A nanobody against the small subunit of acetolactate synthase

The target is the acetolactate synthase small subunit from Kytococcus, or possibly one domain of it.

Target sequence: MKRHALSVTAENHPGVLTKVCGLFATRDANIQYLAAAPTLQKGVSHMTIVVRANDQFDVEDLITHVEQVPHVVAVEAIDDVDAVATELQTTADRAPRTVGSLTQRAF

Starting nanobody, numbered sequentially along the chain: QVQLVESGGGLVQAGDSLRLSCAASGRTDSVYDMGWFRQAPGKERERVASILLAIGLTDYADSVKGRFTISRDNAKRTLYLQMNTLKPEDTAVYYCAALDHPHGLYWGQGTQVTVSS

Backbone model:
């Protein structure tokens, strides 16, 4: 199993995220992390997506299909997947504040 | 954490040029967008220019188009703002900003630019 990270820039429009995520599902790629937020450019958002997939996963084929989704501006593969995943995992982790079950909180 | 440090501000005459720099340090791997904002006395902070880091897509406020150029040196983790044909109306504190996943927006301390007539 290998990890891949994508940087996706898109215009704000209903259904864009749904269509992008669907392309991963049809390729048996499990989303490990997804972060989406506005950019400094009005009406444009950015997504970072980290996936795990088997050796037969063709990330270039996925990029080509994501680029074809209406309102997607650009898609880039991220070279340093481990650095990006570490940053996203750090926010997802919760330090215990009391005895017990902080790890049961949603993420 | 992302740390941003601006430099290059100063006092100049109308028509002059000035280049601002913003050194980014810390955990910058998840930074996806950077920009310059400015705040004149008694006014709200406004976006001047921005750059989407992965693809280099730039955008500018109308008031600075054609005069200001945003750019980046990836190897040095430095953002620049080249300001040409400066006007008294450009007088402000200029702030560097960065956006990352998942922490959101970071600001530098600002650098003063003063343009005299």
């Amino acid at each position: 199993m290998k990890r891949h990270a994508l940087s996706v820039t898109a215009e704000n429009h209903p259904g864009v995220l749904t269509k992008v995520c669907g392309l991963f599902a049809t390729r048996d790629a499990n989303i490990q992390y997804l972060a989406a937020a506005p950019t400094l450019q009005k009406g444009v958002s950015h997504m970072t997506i980290v996936v795990r997939a088997n050796d037969q996963f063709d990330v270039e084929d996925l990029i080509t299909h994501v680029e074809q989704v209406p309102h997607v501006v650009a898609v880039e593969a991220i070279d340093d997947v481990d650095a990006v995943a570490t940053e996203l995992q750090t926010t997802a982790d919760r330090a215990p504040r009391t005895v017990g079950s902080l790890t049961q909180r949603a993420f | 954490q992302v740390q941003l440090v601006e430099s290059g501000g100063g006092l100049v005459q109308a028509g002059d040029s000035l280049r601002l720099s913003c050194a980014a340090s810390g955990r910058t791997d998840s930074v996806y967008d950077m920009g310059w904002f400015r705040q004149a006395p008694g006014k709200e902070r406004e976006r001047v220019a921005s750059i989407l880091l992965a693809i280099g897509l730039t955008d500018y406020a109308d008031s600075v188009k054609g005069r200001f150029t945003i750019s980046r040196d990836n190897a040095k983790r430095t953002l620049y703002l080249q300001m040409n044909t400066l006007k008294p109306e450009d007088t402000a504190v200029y702030y560097c900003a960065a956006l990352d996943h998942p922490h959101g927006l970071y600001w530098g301390q600002g650098t003063q630019v003063t343009v005299s007539s």

Every structure and outcome here is a computer prediction, not a laboratory measurement.

The first step changes the binder by R27K, Y32S and S50D. R27 forms a salt bridge with target E87, Y32 touches target P38, T39 and H46, and S50 rests on target L40. Against the starting design, the predicted outcome is a large loss. K27 pairs with target D80 instead, and S32 keeps only H46. Although D50 gains a hydrogen bond to target Q41, binder R47 lets go of L40, so a weaker hold on that loop may be responsible.

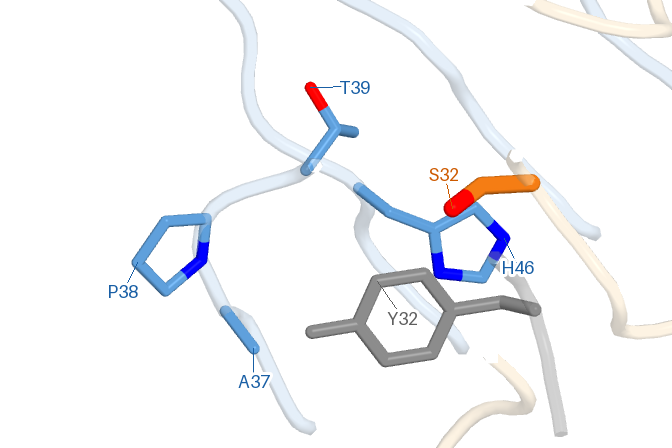
Y32S near target P38, T39 and H46, with the old side chain gray, the new one orange and target residues blue. In every panel, a dashed line is a polar contact in that particular model; only those that persist from model to model count as bonds in the text.

Next come D33E and A54L. D33 hydrogen-bonds to the backbone of target L40, while A54 only grazes target S7 and E76. Predicted binding improves, making this the best design so far. The longer E33 keeps its bond and reaches target T39, and L54 settles against E76. Either extension could help by filling space.

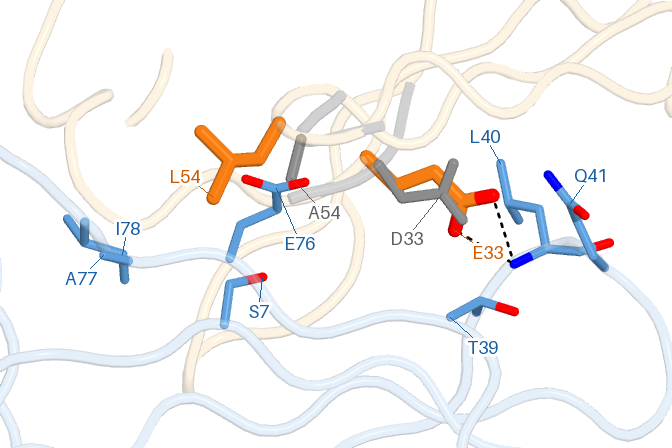
D33E and A54L near target T39, L40 and E76.

The next step tries S30N, G35Y and L52F. S30 hydrogen-bonds to target E87, G35 brushes target L40, and L52 lies against target T39. The best design so far is the better predicted binder by far. The variant has no reliable placement, perhaps because the new rings crowd the target loop.

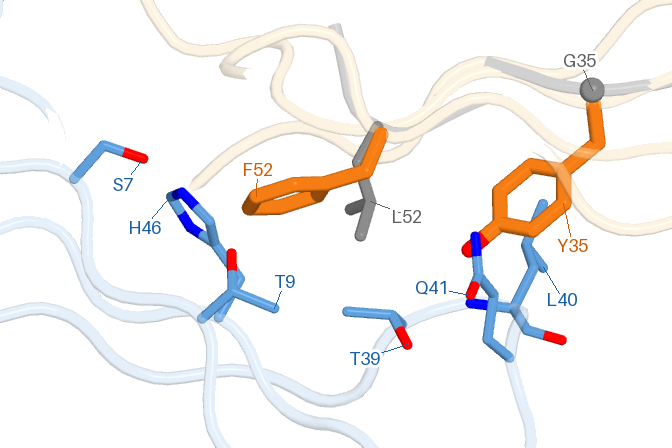
L52F and G35Y, overlaid on the earlier pose, near target T39, L40 and Q41.

Now take D29K, L54Y and P102F. D29 sits near the like charge of target E87, L54 touches target E76, and P102 touches target T91. The predicted outcome is a wash, and the changes are dropped. K29 forms a salt bridge with target D80, Y54 reaches target S7, H46 and I78, and F102 adds target L88 and A92. These contacts do not explain the lack of gain.

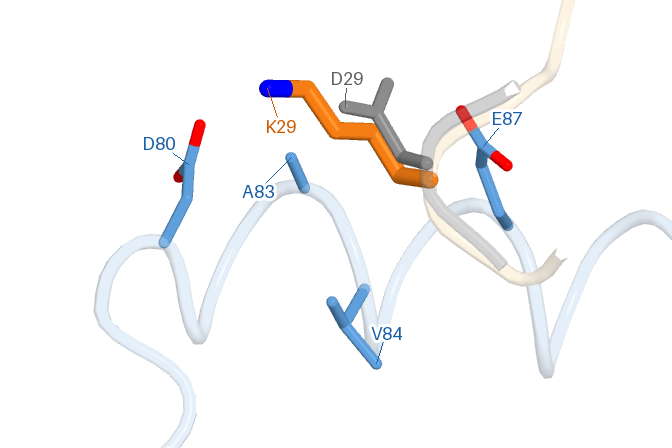
D29K near target D80, A83 and E87.

R27K returns, with D59Q and L99Y. R27 hydrogen-bonds to target T90, D59 touches target Q41, and L99 lies against target T39 and L40. Predicted binding deteriorates sharply. The model cannot place the variant with confidence, leaving the cause unclear.

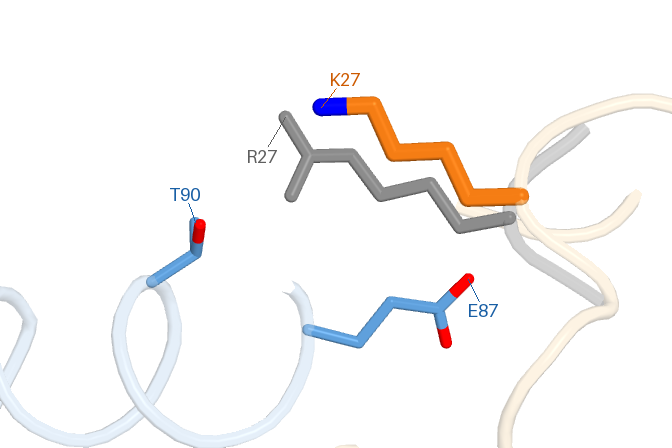
R27K, overlaid on the earlier pose, near target E87 and T90.

The following step makes I55V, P102A and G104W. I55 touches target T9, A74 and E76, P102 touches target T91, and G104 has no consistent partner. Of the two designs, the variant is predicted to bind better, and it becomes the best design so far. The pose shifts: V55 makes only light contact, A102 meets target E87 and L88, and W104 lies against target R94. Tryptophan's broad ring suits an arginine neighbor, though the gain cannot be assigned to one change.

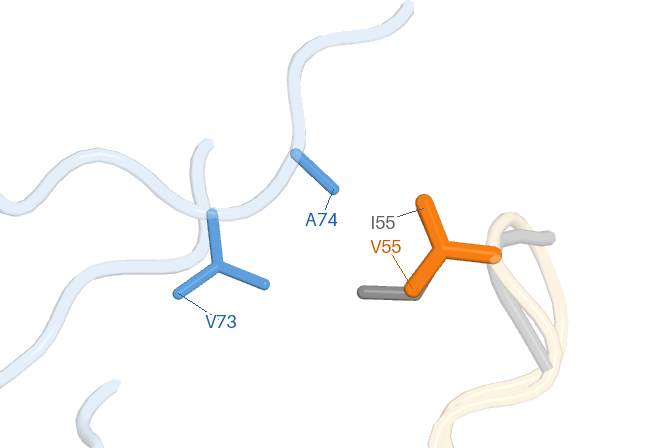
I55V near target V73 and A74, with the old binder overlaid on the new pose.

Next are Y32H, L54F and L99Y, at residues touching target H46, E76 and L40 respectively. Against the best design so far, the predicted outcome is a loss. Each replacement keeps its partner and F54 adds target A74, while binder L52 leaves target T9. Such modest differences offer no clear explanation.

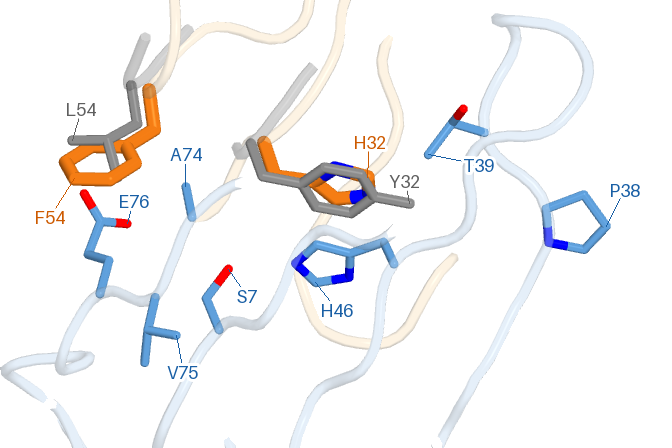
L54F and Y32H near target H46, A74 and E76.

Consider Y32T, L99Q and H103L. Y32 touches target H46 and L99 touches target L40, while H103 lies along target A35, A36 and A37 and hydrogen-bonds to H46. Predicted binding falls steeply. No dependable pose emerges. Leucine cannot supply histidine's side-chain hydrogen bond, and glutamine is a polar partner for L40, so both are plausible contributors.

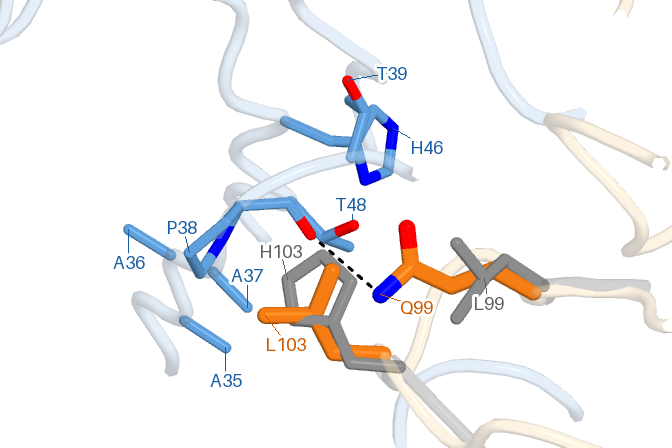
H103L and L99Q near target A35, A36, A37 and H46.

Then come I51R, L52E and L99I. I51 grazes target Q41, L52 rests on target T9 and Q41, and L99 rests on target L40. The best design so far is predicted to bind much better. R51 remains peripheral and I99 keeps L40, but E52 barely reaches its partners. Putting a charge where a hydrophobic side chain fitted is a likely cost.

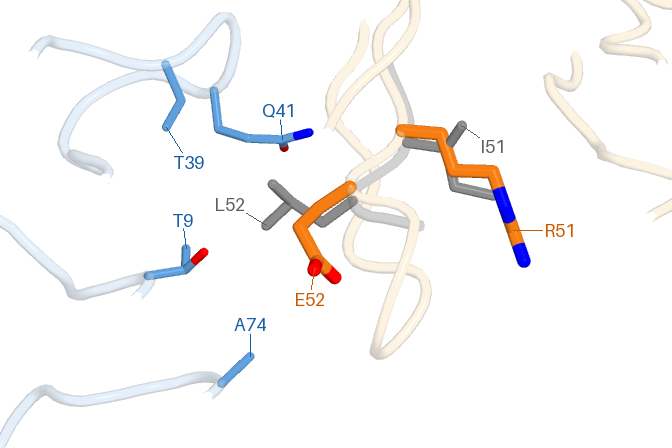
L52E and I51R near target T9 and Q41.

The next step pairs L54K with H103A. L54 touches target E76, and H103 holds target A35 through A37 and H46. The predicted outcome is a large loss. K54 touches target A74 and E76 without forming a salt bridge, while A103 loses the hydrogen bond and nearly all the packing. The missing histidine ring is the likelier cause.

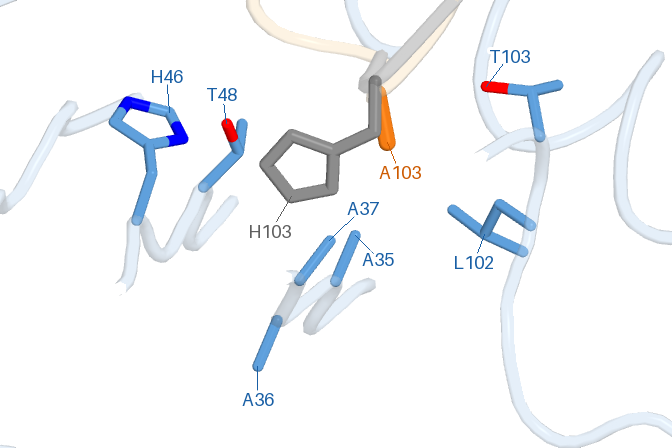
H103A near target A35, A36, A37 and H46.

Now take Y32A, L57K and D59Y. Y32 touches target H46, the backbone of L57 hydrogen-bonds to target Q41, and D59 also touches Q41. Predicted binding worsens greatly. The variant finds no convincing pose, possibly because it loses the ring at 32 while altering the surroundings of Q41.

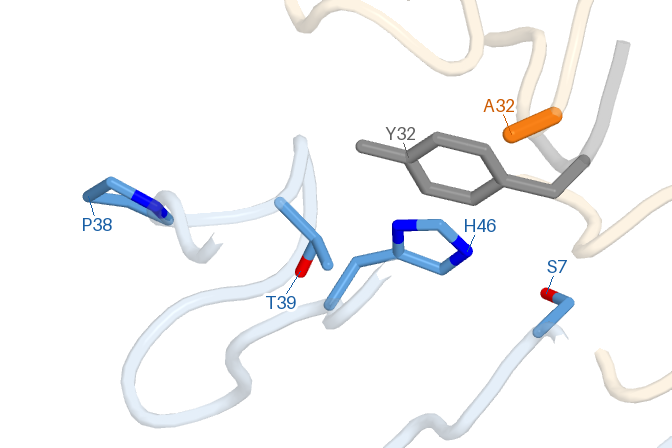
Y32A near target P38, T39 and H46.

M34Y and D59G follow. M34 skims target L40, and D59 rests against target Q41. Neither the variant nor the best design so far is the better predicted binder, so the changes are dropped. Y34 stays marginal, and G59 largely gives up Q41, which binder L57 now packs against. The aspartate seems dispensable here.

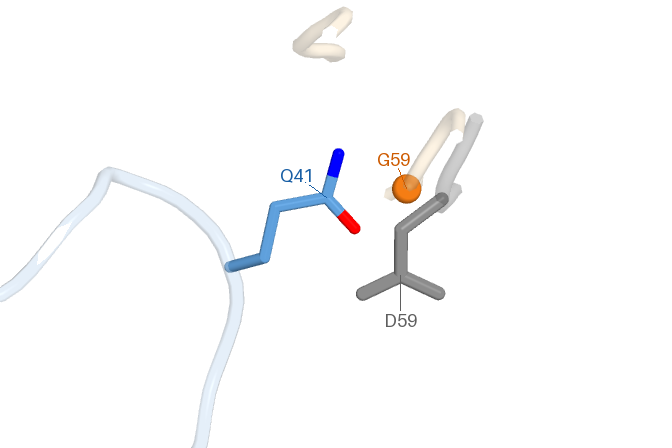
D59G near target Q41.

The next changes are E33N, L52I and T58A. E33 touches target T39 and bonds to the backbone of target L40, L52 rests on target T9 and Q41, and T58 grazes Q41. The predicted outcome is a gain, and all three are carried forward. N33 keeps the backbone bond, I52 keeps its partners, and A58 stays peripheral. Binder S50 gains hydrogen bonds to L40 and Q41, and binder Y32 regains T39, suggesting a closer fit around this loop.

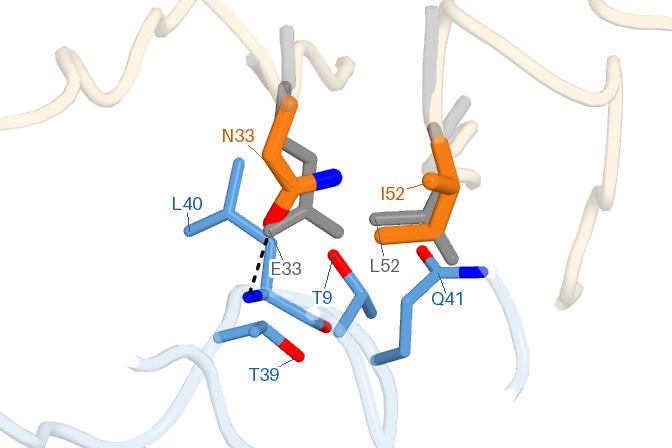
E33N and L52I near target T9, T39, L40 and Q41.

Consider N33I, S50L and H103D. N33 and S50 hydrogen-bond to the backbone of target L40, and H103 to target H46. Predicted binding deteriorates severely. The variant has no trustworthy placement. Hydrophobic side chains at 33 and 50 probably leave the target's backbone unsatisfied, and aspartate is a poor substitute for a ring lying on alanines.

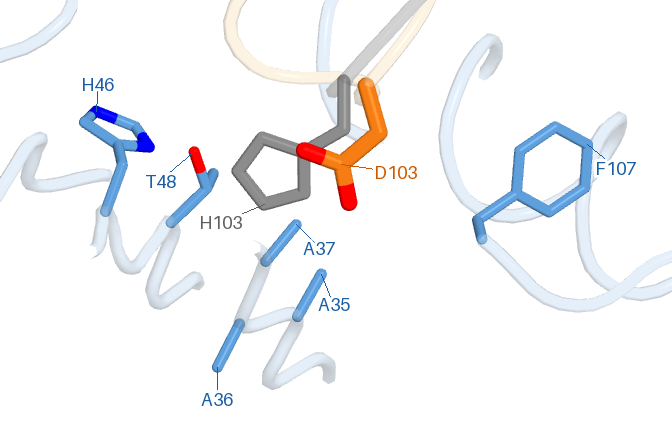
H103D, overlaid on the earlier pose, near target A35, A36, A37 and H46.

Next come L57S, A97F and H101N. L57 and H101 make backbone hydrogen bonds to target Q41 and T48 respectively, H101 also touches target I78, and A97 brushes target L40. The best design so far is much the better predicted binder. The variant docks differently, with F97 on target V73 and neither S57 nor N101 holding a partner. The added bulk at 97 may obstruct the earlier pose.

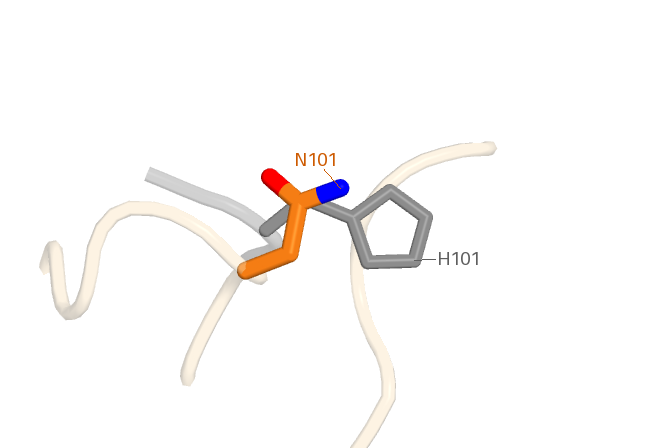
H101N, with the old binder overlaid on the new pose and no target residue close enough to draw.

Another step tries R27M, S50E and A102K. R27 grazes target A83 and E87, S50 bonds to target L40 and Q41, and A102 touches E87. The predicted outcome is a large loss. In a different pose, E50 still bonds to the loop, but M27 and K102 have no lasting contact. A longer, charged residue at 50 may fit only by displacing the binder.

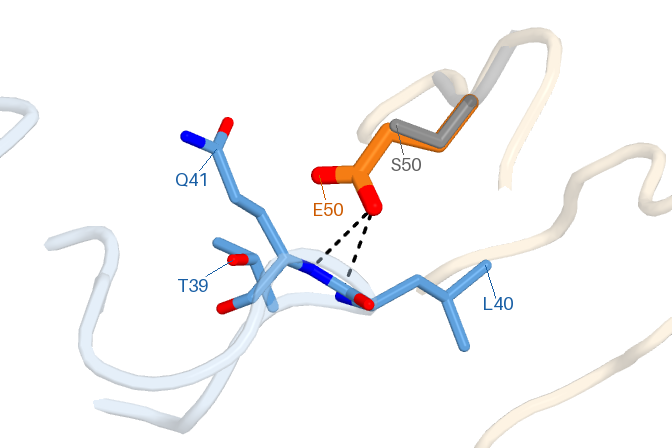
S50E near target T39, L40 and Q41, with the old binder overlaid on the new pose.

Now take Y32G, N33S and L99Q. Y32 touches target T39 and H46, N33 bonds to target L40, and L99 lies against T39 and L40. Predicted binding drops sharply. No pose is well supported, plausibly because all three changes weaken the hold on the same loop.

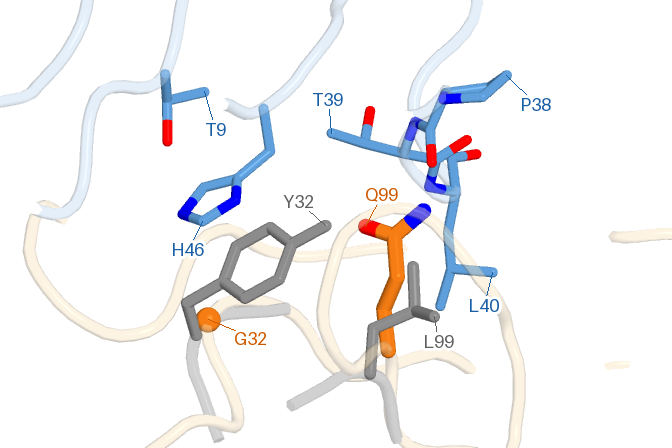
L99Q and Y32G, overlaid on the earlier pose, near target T39, L40 and H46.

The overall best design carries D33N, L52I, A54L, I55V, T58A, P102A and G104W. It has a confidently modelled interface and is predicted to bind far better than the start.

Final sequence: QVQLVESGGGLVQAGDSLRLSCAASGRTDSVYNMGWFRQAPGKERERVASIILLVGLADYADSVKGRFTISRDNAKRTLYLQMNTLKPEDTAVYYCAALDHAHWLYWGQGTQVTVSS

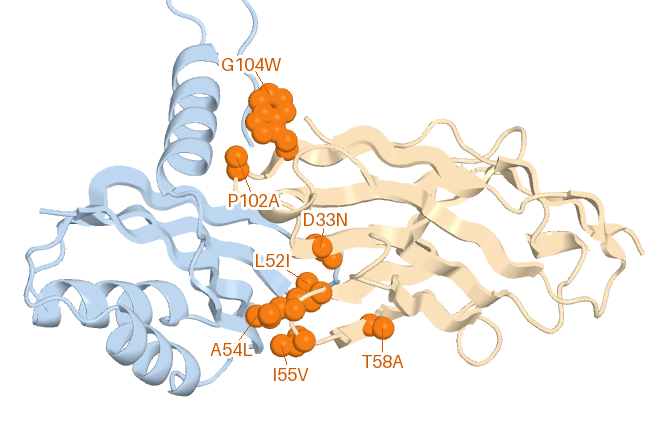
The final complex, with the target pale blue, the binder pale orange and changed side chains as orange spheres.

The predictions favor a binder that grips the target's T39, L40 and Q41 loop. Binder N33 and S50 supply compact polar side chains for hydrogen bonds, F37 and L99 give L40 hydrophobic company, and the backbones of I51 and L57 bond to Q41. Beside the loop, they favor the rings of binder Y32 and H103 against target H46, with H103 also covering target A35 through A37 and binder H101 bonding to target T48. Aliphatic side chains at binder 52, 54 and 55 suit target T9, E76 and A74, while binder A102 and W104 meet the target helix at E87 and R94.

They disfavor shrinking binder Y32, replacing L99 or H103, putting bulk or charge at 50, and placing a ring or an acid at 52. Because changes always came in groups, these preferences are inferences, firmest where several different replacements accompanied a predicted loss.